Shaping a minibinder for an aconitase X swivel domain

The surface this binder covered was mostly helical: a patch of leucines, valines and phenylalanines with acidic side chains around it. It belongs to an aconitase X swivel domain-containing protein from Bacillaceae, and the sequence used may be just one domain. All structures and changes in binding described here were computed, not measured.

Target sequence: MAQQKPNLGKSICIAGNVLVGGEAEGEIAGTNEMLSFWGGFDPASGQVIDRRHSLYGKSLASKVLAMPCGKGSSTGSPVLLDAIVTGNAPAGLLLNKTDEILALGVVVCEEFFDKKIPIIVLNNHHFAEAVKAKKAKIFADGTVILYQEGE

Starting binder: RLLLENLSDEEKAEKVKRLFKRILNRYATNSPYQEEVFENFMEMVLKYLKDAFDIYFIFKFLLAFVKELRKEKKKKKKKKKK

Structure prediction before any mutation:
């Protein structure tokens, strides 16, 4: 079976494990490096501030962040929550590994502030595709459409 | 910046209970021990919610709760692997 997809709207439809449900759409900020939201991300600007990170200096605001998982055991949850509340967070997260800390941040945010972002966990093959893609659309059931480079 | 000033004590308690139950359901396998841990943590958190309400305080309790649930899960796996 051929695996090629049509160009322009060339897309790959994949499914992942829903860690936090919801819908999102945006340009992908993709990386194979973990990011610590504590100390590596500024919730007031939405920017990656870890100078050693591949996404350093880029804004994650309203983008779909594709990364393996967060960094650190107790980092990130309140920082991610703060960013969601202020509108500076990624529009959604595509992870390669379950991240309970990030999920806690979103769940608390949803409960107290009625705001959330989807978090989907992808297997190795699908995650590799997500990191390379230009844009993603995330559906509440865990379906993700990845738009490849074209035009 | 993370202020929760407009919630009644009853609303705070209900939201905290839902949070802990959502976490319990992700880790629980219908264990009486995990249910006991849930009840103990709920009692402790609700006590502090009446005296002071701080979202960071809630995060500290949630993280401790998750760690405690993970300890029980590890103990079960070790016993079953024996």

The 82-residue binder met the target with its opening loop and its first and third helices. Each trial made replacements in the best design so far, the incumbent, and was compared with it.

Trial 1 put methionine in place of Arg70, and predicted affinity was about unchanged. In the third helix, the arginine had only grazed the target's Glu100, and methionine found no steady partner, so there was apparently little to lose. The starting design stayed.

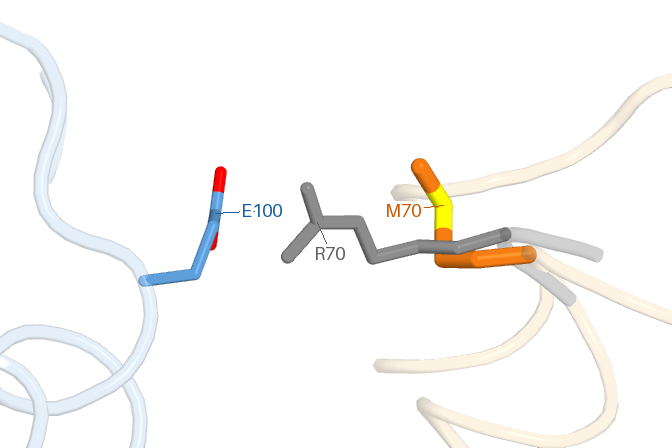
Methionine in place of Arg70 near the target's Glu100, with the old side chain gray, the new one orange and target residues blue. These views use one predicted model apiece and draw its polar contacts as dashes; the text counts only contacts that most of the models share.

Trial 2 combined tryptophan in place of Tyr27, glutamate in place of Phe57 and tyrosine in place of Val66. It ranked higher and became the incumbent. Tyr27, in the first helix, had scarcely reached the target's Glu100, whereas tryptophan lay against both Glu100 and Leu104. In the third helix, Tyr66 traded valine's faint contact with Leu104 for packing on Glu100, while position 57 had no steady contact either way. The larger rings plausibly covered more surface, though no one replacement can take the credit.

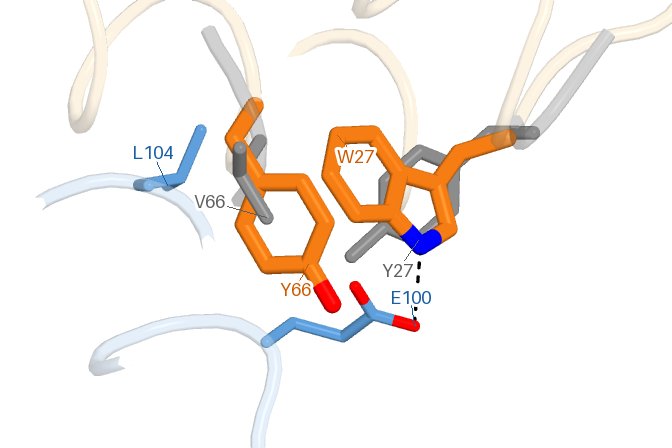
Tryptophan in place of Tyr27 and tyrosine in place of Val66, with the target's Glu100 and Leu104.

With valine in place of the binder's Leu19 and leucine in place of Trp27, trial 3 ranked about level and was not kept. Both first-helix side chains shrank: Val19 held the target's Val107, Val108 and Glu111 but lost Phe112, and Leu27 held Glu100 but lost Leu104. A salt bridge gained between the binder's Arg22 and Glu111 may have compensated.

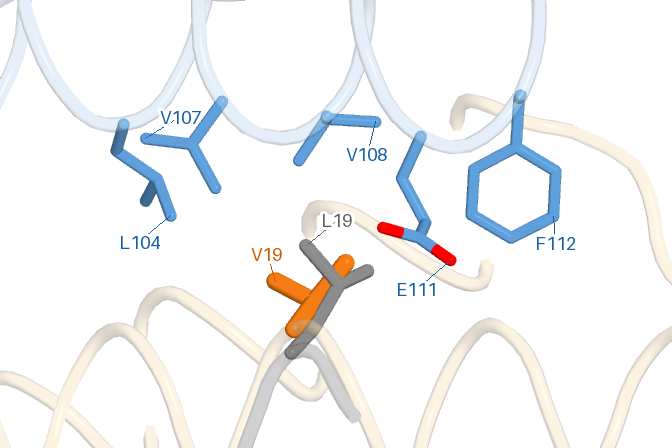
Valine in place of the binder's Leu19, with the target's Leu104, Val107, Val108, Glu111 and Phe112.

Trial 4, histidine in place of Tyr56, was predicted to improve binding. This third-helix residue still rested on the target's Pro78 and now also hydrogen-bonded to Asp82. The compact ring probably set a donor at a suitable distance from the carboxylate, outweighing the contacts that the binder's Phe59 lost with Leu81 and Val108. His56 was carried forward.

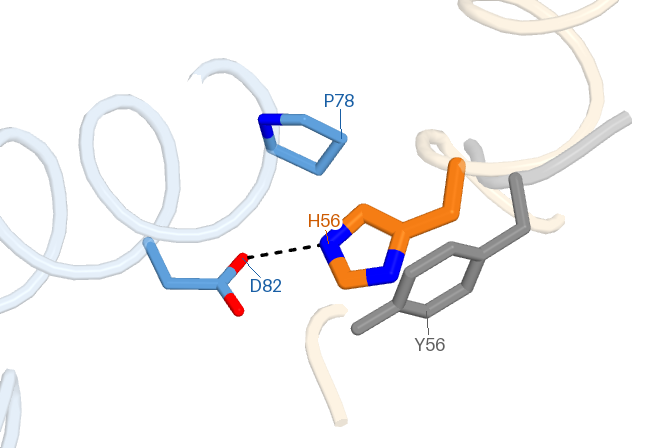
Histidine in place of Tyr56, with the target's Pro78 and Asp82.

Trial 5 put phenylalanine in place of Leu4, phenylalanine in place of His56 and glycine in place of Tyr66. Predicted affinity fell sharply, and the binder could not be placed reliably. In the incumbent, Leu4 in the loop touched the target's Phe112, and Tyr66 now hydrogen-bonded to Glu100 and lay on Leu104. Phenylalanine cannot reproduce histidine's bond to Asp82, and glycine removes a side chain and tends to weaken helices, so there were several possible causes.

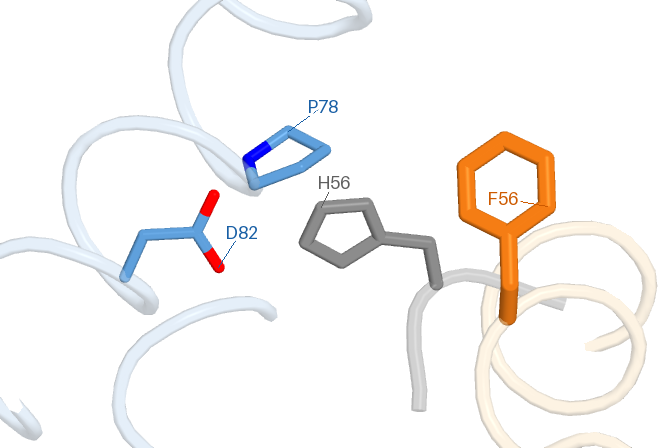
Phenylalanine in place of His56, laid onto the earlier pose, with the target's Pro78 and Asp82.

Isoleucine in place of the binder's Leu19, alanine in place of Leu63 and alanine in place of Lys67 made trial 6 rank lower. Ile19 lost the target's Val107 and Val108. In the third helix, Ala63 gave up leucine's packing on Ser74 and Ile101, and Ala67 lost a marginal touch on Ser74. The binder shifted, and its new contacts elsewhere seemingly did not repay the lost packing.

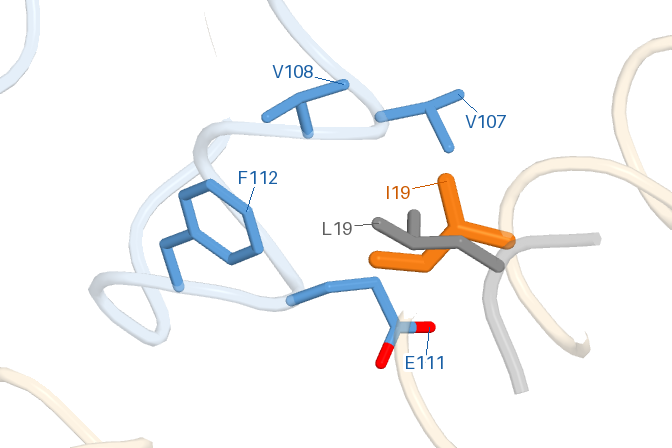
Isoleucine in place of the binder's Leu19, with the target's Val107, Val108, Glu111 and Phe112.

Trial 7 tested leucine in place of Arg18, which was predicted to impair binding severely. No dependable pose emerged. From the first helix, arginine had lain along the target's Glu111 and formed a salt bridge with it. Leucine offers no charge, and since it was the only replacement, this pairing looks important.

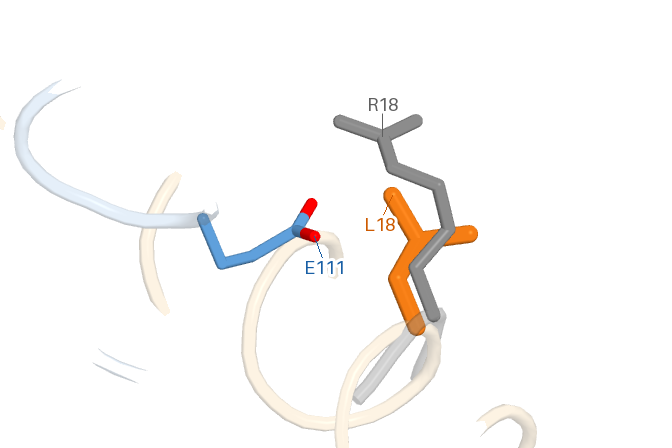
Leucine in place of Arg18, with the target's Glu111.

Trial 8 paired leucine in place of Val16 with histidine in place of Arg70, and ranked far lower. Leu16, in the first helix, pressed on the target's Phe112, which valine had only brushed, but the binder's Leu7 lost that ring, suggesting crowding. His70 dropped a salt bridge that arginine made with Glu100 in this incumbent, although removing that arginine had cost nothing evident in trial 1.

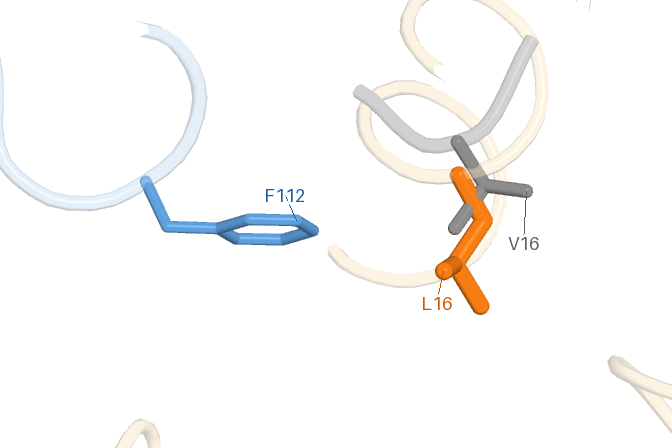
Leucine in place of Val16, with the target's Phe112.

In trial 9, with glutamine in place of Arg26, glutamate in place of Ile55 and histidine in place of Phe59, predicted affinity dropped steeply. The binder's position became uncertain. Arg26, in the first helix, had hydrogen-bonded to the backbone of the target's Leu19. In the third helix, Ile55 had nestled among Leu81, Val108, Phe112 and Phe113, and Phe59 had covered Ser77, Pro78, Leu104 and Gly105. Polar groups are costly to bury on such greasy ground, a likely contributor.

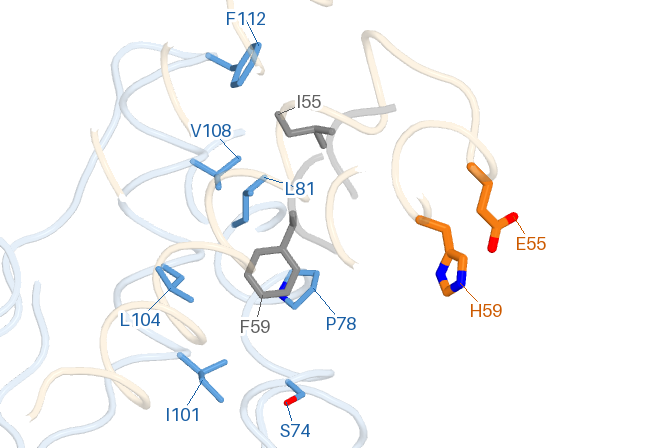
Histidine in place of Phe59 and glutamate in place of Ile55, laid onto the earlier pose, with target residues including Pro78, Leu81, Leu104, Val108 and Phe112.

Trial 10 used tyrosine in place of Leu3, tyrosine in place of Trp27 and glutamate in place of His56. It ranked much lower, and the binder moved. Tyr3, in the loop, only skimmed the target, as leucine had. Tyr27 hydrogen-bonded to the target's Glu100 but lost Leu104. Glu56 held neither Pro78 nor Asp82, perhaps because two neighboring carboxylates repel.

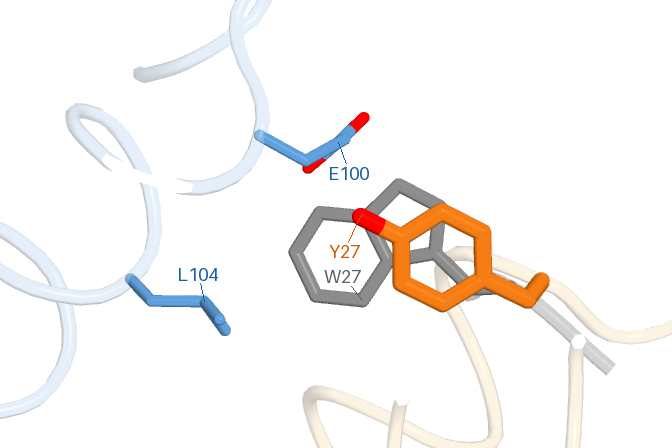
Tyrosine in place of Trp27, with the target's Glu100 and Leu104.

Glutamate in place of Lys15 and aspartate in place of Phe59, in trial 11, were predicted to impair binding greatly. No credible pose remained. Lys15, in the first helix, had bound both the side chain and the backbone of the target's Glu111 and leaned on Phe112. The pair presumably turned an attraction into a repulsion while putting charge where a ring had covered Pro78 and Leu104.

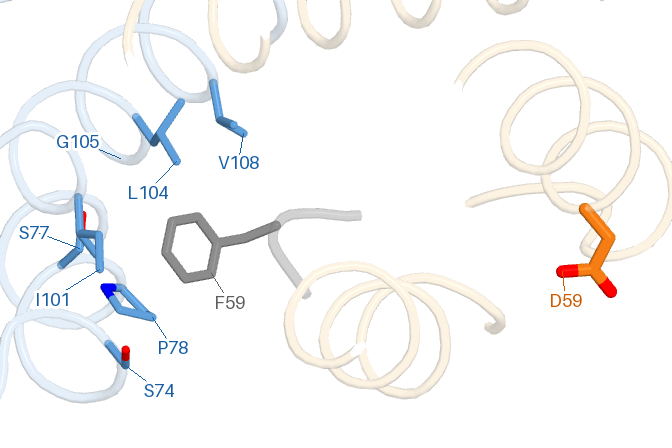
Aspartate in place of Phe59, laid onto the earlier pose, with target residues including Ser77, Pro78, Leu104 and Gly105.

Trial 12 put histidine in place of Leu2 and alanine in place of Tyr66, and predicted affinity plunged. Again the complex was not modelled with confidence. Leu2, in the loop, had sat on the target's Asp82 and Val85, and alanine is too short for tyrosine's contacts with Glu100 and Leu104. As in trial 5, losing that ring accompanied a large fall, but neither trial isolated it.

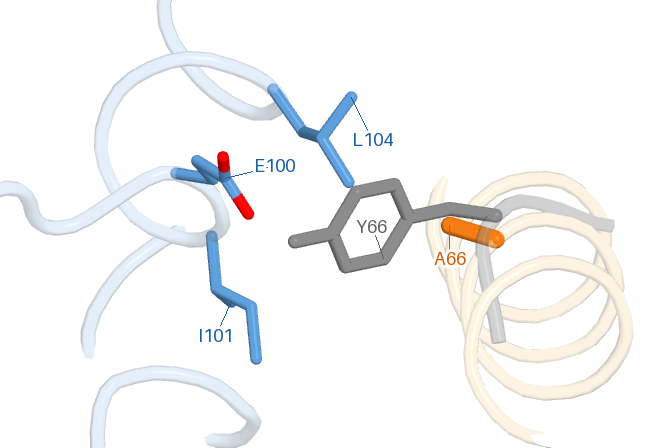
Alanine in place of Tyr66, laid onto the earlier pose, with the target's Glu100, Ile101 and Leu104.

Trial 13 put isoleucine in place of Leu2 and phenylalanine in place of Leu7. Predicted affinity rose, and both entered the incumbent. Ile2 kept the target's Asp82 and Val85 and added Phe113, while Phe7 took over leucine's contact with Phe112. Together they may have fitted the loop more snugly around the two target rings.

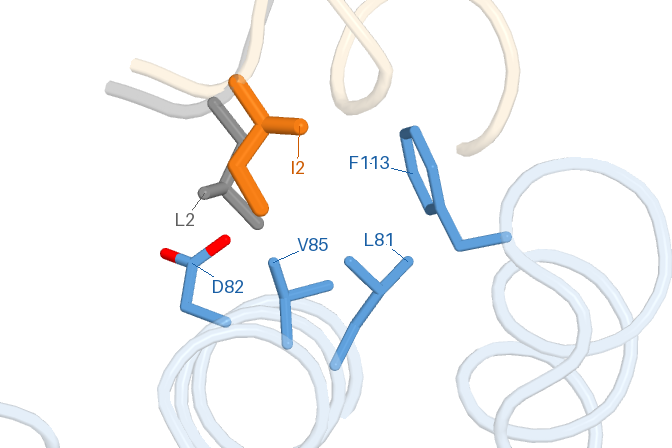
Isoleucine in place of Leu2, with the target's Leu81, Asp82, Val85 and Phe113.

With serine in place of Arg26 and aspartate in place of Lys67, trial 14 ranked lower. Arginine had bonded to the backbone of the target's Leu19 and, in this incumbent, formed a salt bridge with Glu100; serine did neither. Asp67 lost lysine's light touch on Ser74. Both replacements also made the binder less positive, probably unhelpful against an acidic surface.

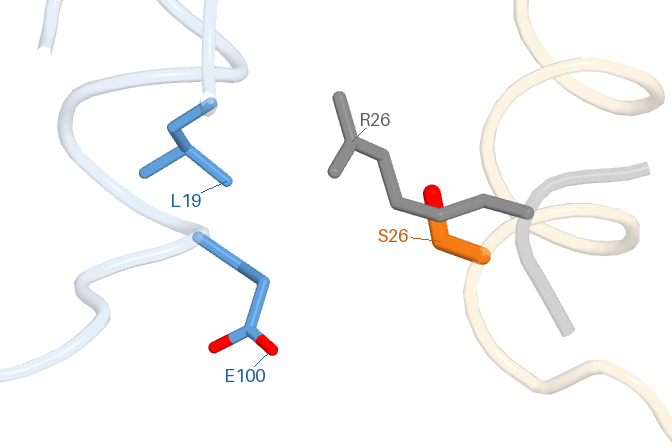
Serine in place of Arg26, with the target's Leu19 and Glu100.

Trial 15 brought glutamate in place of Asn25, leucine in place of Ile55 and tyrosine in place of His56, and predicted affinity fell a long way. Position 25, in the first helix, had no steady target contact before or after, and Leu55 kept isoleucine's partners. Tyr56 stayed on the target's Pro78 but lost the bond to Asp82, which fits trial 4 without necessarily explaining the whole drop.

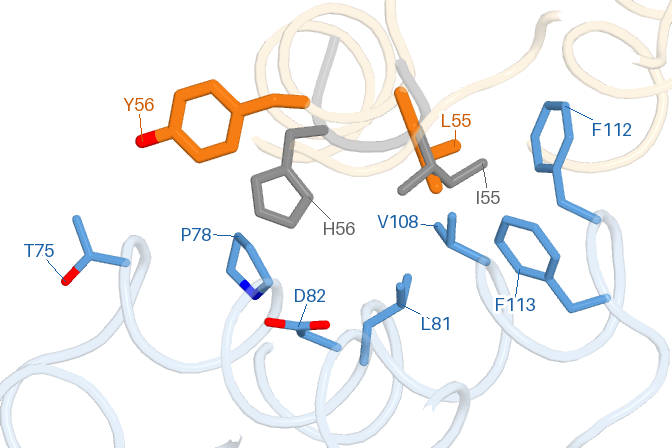
Leucine in place of Ile55 and tyrosine in place of His56, with target residues including Pro78, Leu81, Asp82, Val108 and Phe112.

Valine in place of Ile23 and isoleucine in place of Leu49, in trial 16, were predicted to improve binding, and both were kept. Val23, in the first helix, eased away from the target's Leu104, while position 49, in the second, remained without steady contact. Elsewhere, the binder's His56 gained a hydrogen bond to the backbone of Pro78 and its Ile58 reached Val108, though its Leu19 left Phe112. The helices may have settled differently; the replaced residues' own contacts do not explain the gain.

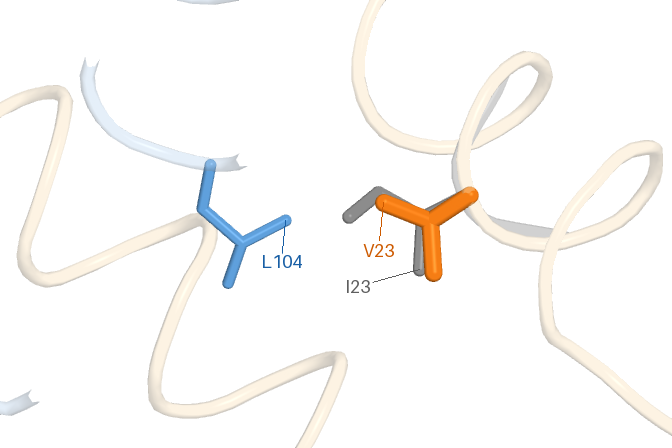
Valine in place of Ile23, with the target's Leu104.

Trial 17 tried leucine in place of Ile55 alone, and it ranked far lower. Leucine touched the same target residues, Leu81, Val108, Phe112 and Phe113, so those contacts give no explanation. The binder's Lys15 lost its salt bridge to Glu111 and its Ile58 lost Val108, although other contacts appeared. Isoleucine's branching near the backbone may suit this hollow better, and the same replacement may have contributed in trial 15.

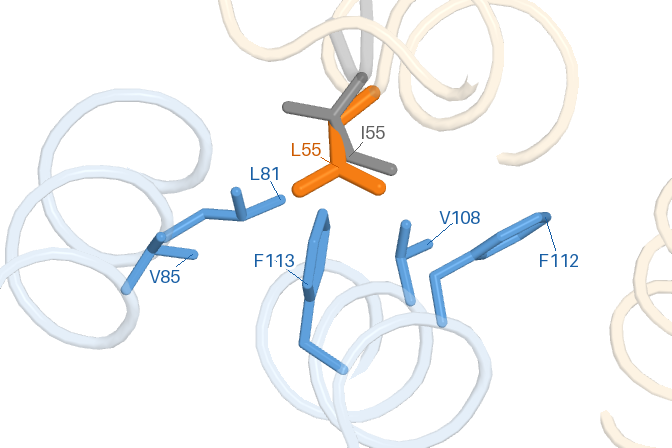
Leucine in place of Ile55, with the target's Leu81, Val85, Val108, Phe112 and Phe113.

The best design was that of trial 16, which ranked far above the start and had a confidently predicted interface. It carried the replacements Ile2, Phe7, Val23, Trp27, Ile49, His56, Glu57 and Tyr66.

Final binder: RILLENFSDEEKAEKVKRLFKRVLNRWATNSPYQEEVFENFMEMVLKYIKDAFDIHEIFKFLLAFYKELRKEKKKKKKKKKK

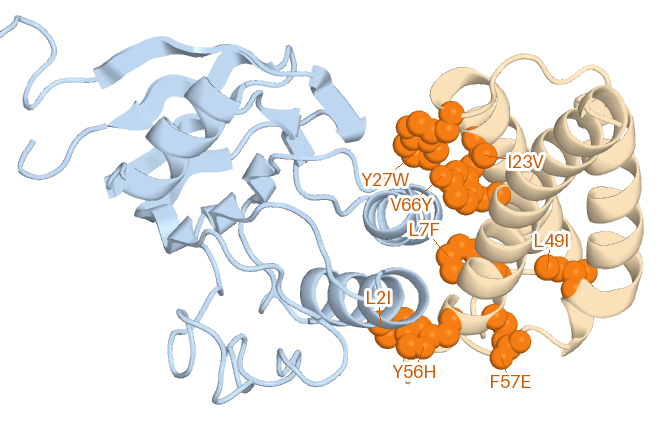
The final complex, with the target pale blue, the binder pale orange and side chains that differ from the start as orange spheres.

For this target, the predictions favor a hydrophobic center with polar partners at its edges. The binder's Ile55 and Phe59 covered the patch formed by the target's Pro78, Leu81, Leu104, Val108 and Phe112, with nonpolar residues at binder positions 2, 7, 19 and 63 around them. At the edges, they favor the binder's Arg18 and Lys15 against Glu111, histidine at 56 against Asp82, and arginine at 26 by the target's strand. Tyr66 and Trp27 suited Glu100 and Leu104, though position 27 tolerated leucine in one pairing.

The evidence is firmest for Arg18, Ile55 and His56, each tested alone; the rest comes from combinations. The predictions argue against acidic residues facing the target's carboxylates, polar groups in the center, trimming away the ring at 66, and assuming that leucine can stand in for isoleucine at 55.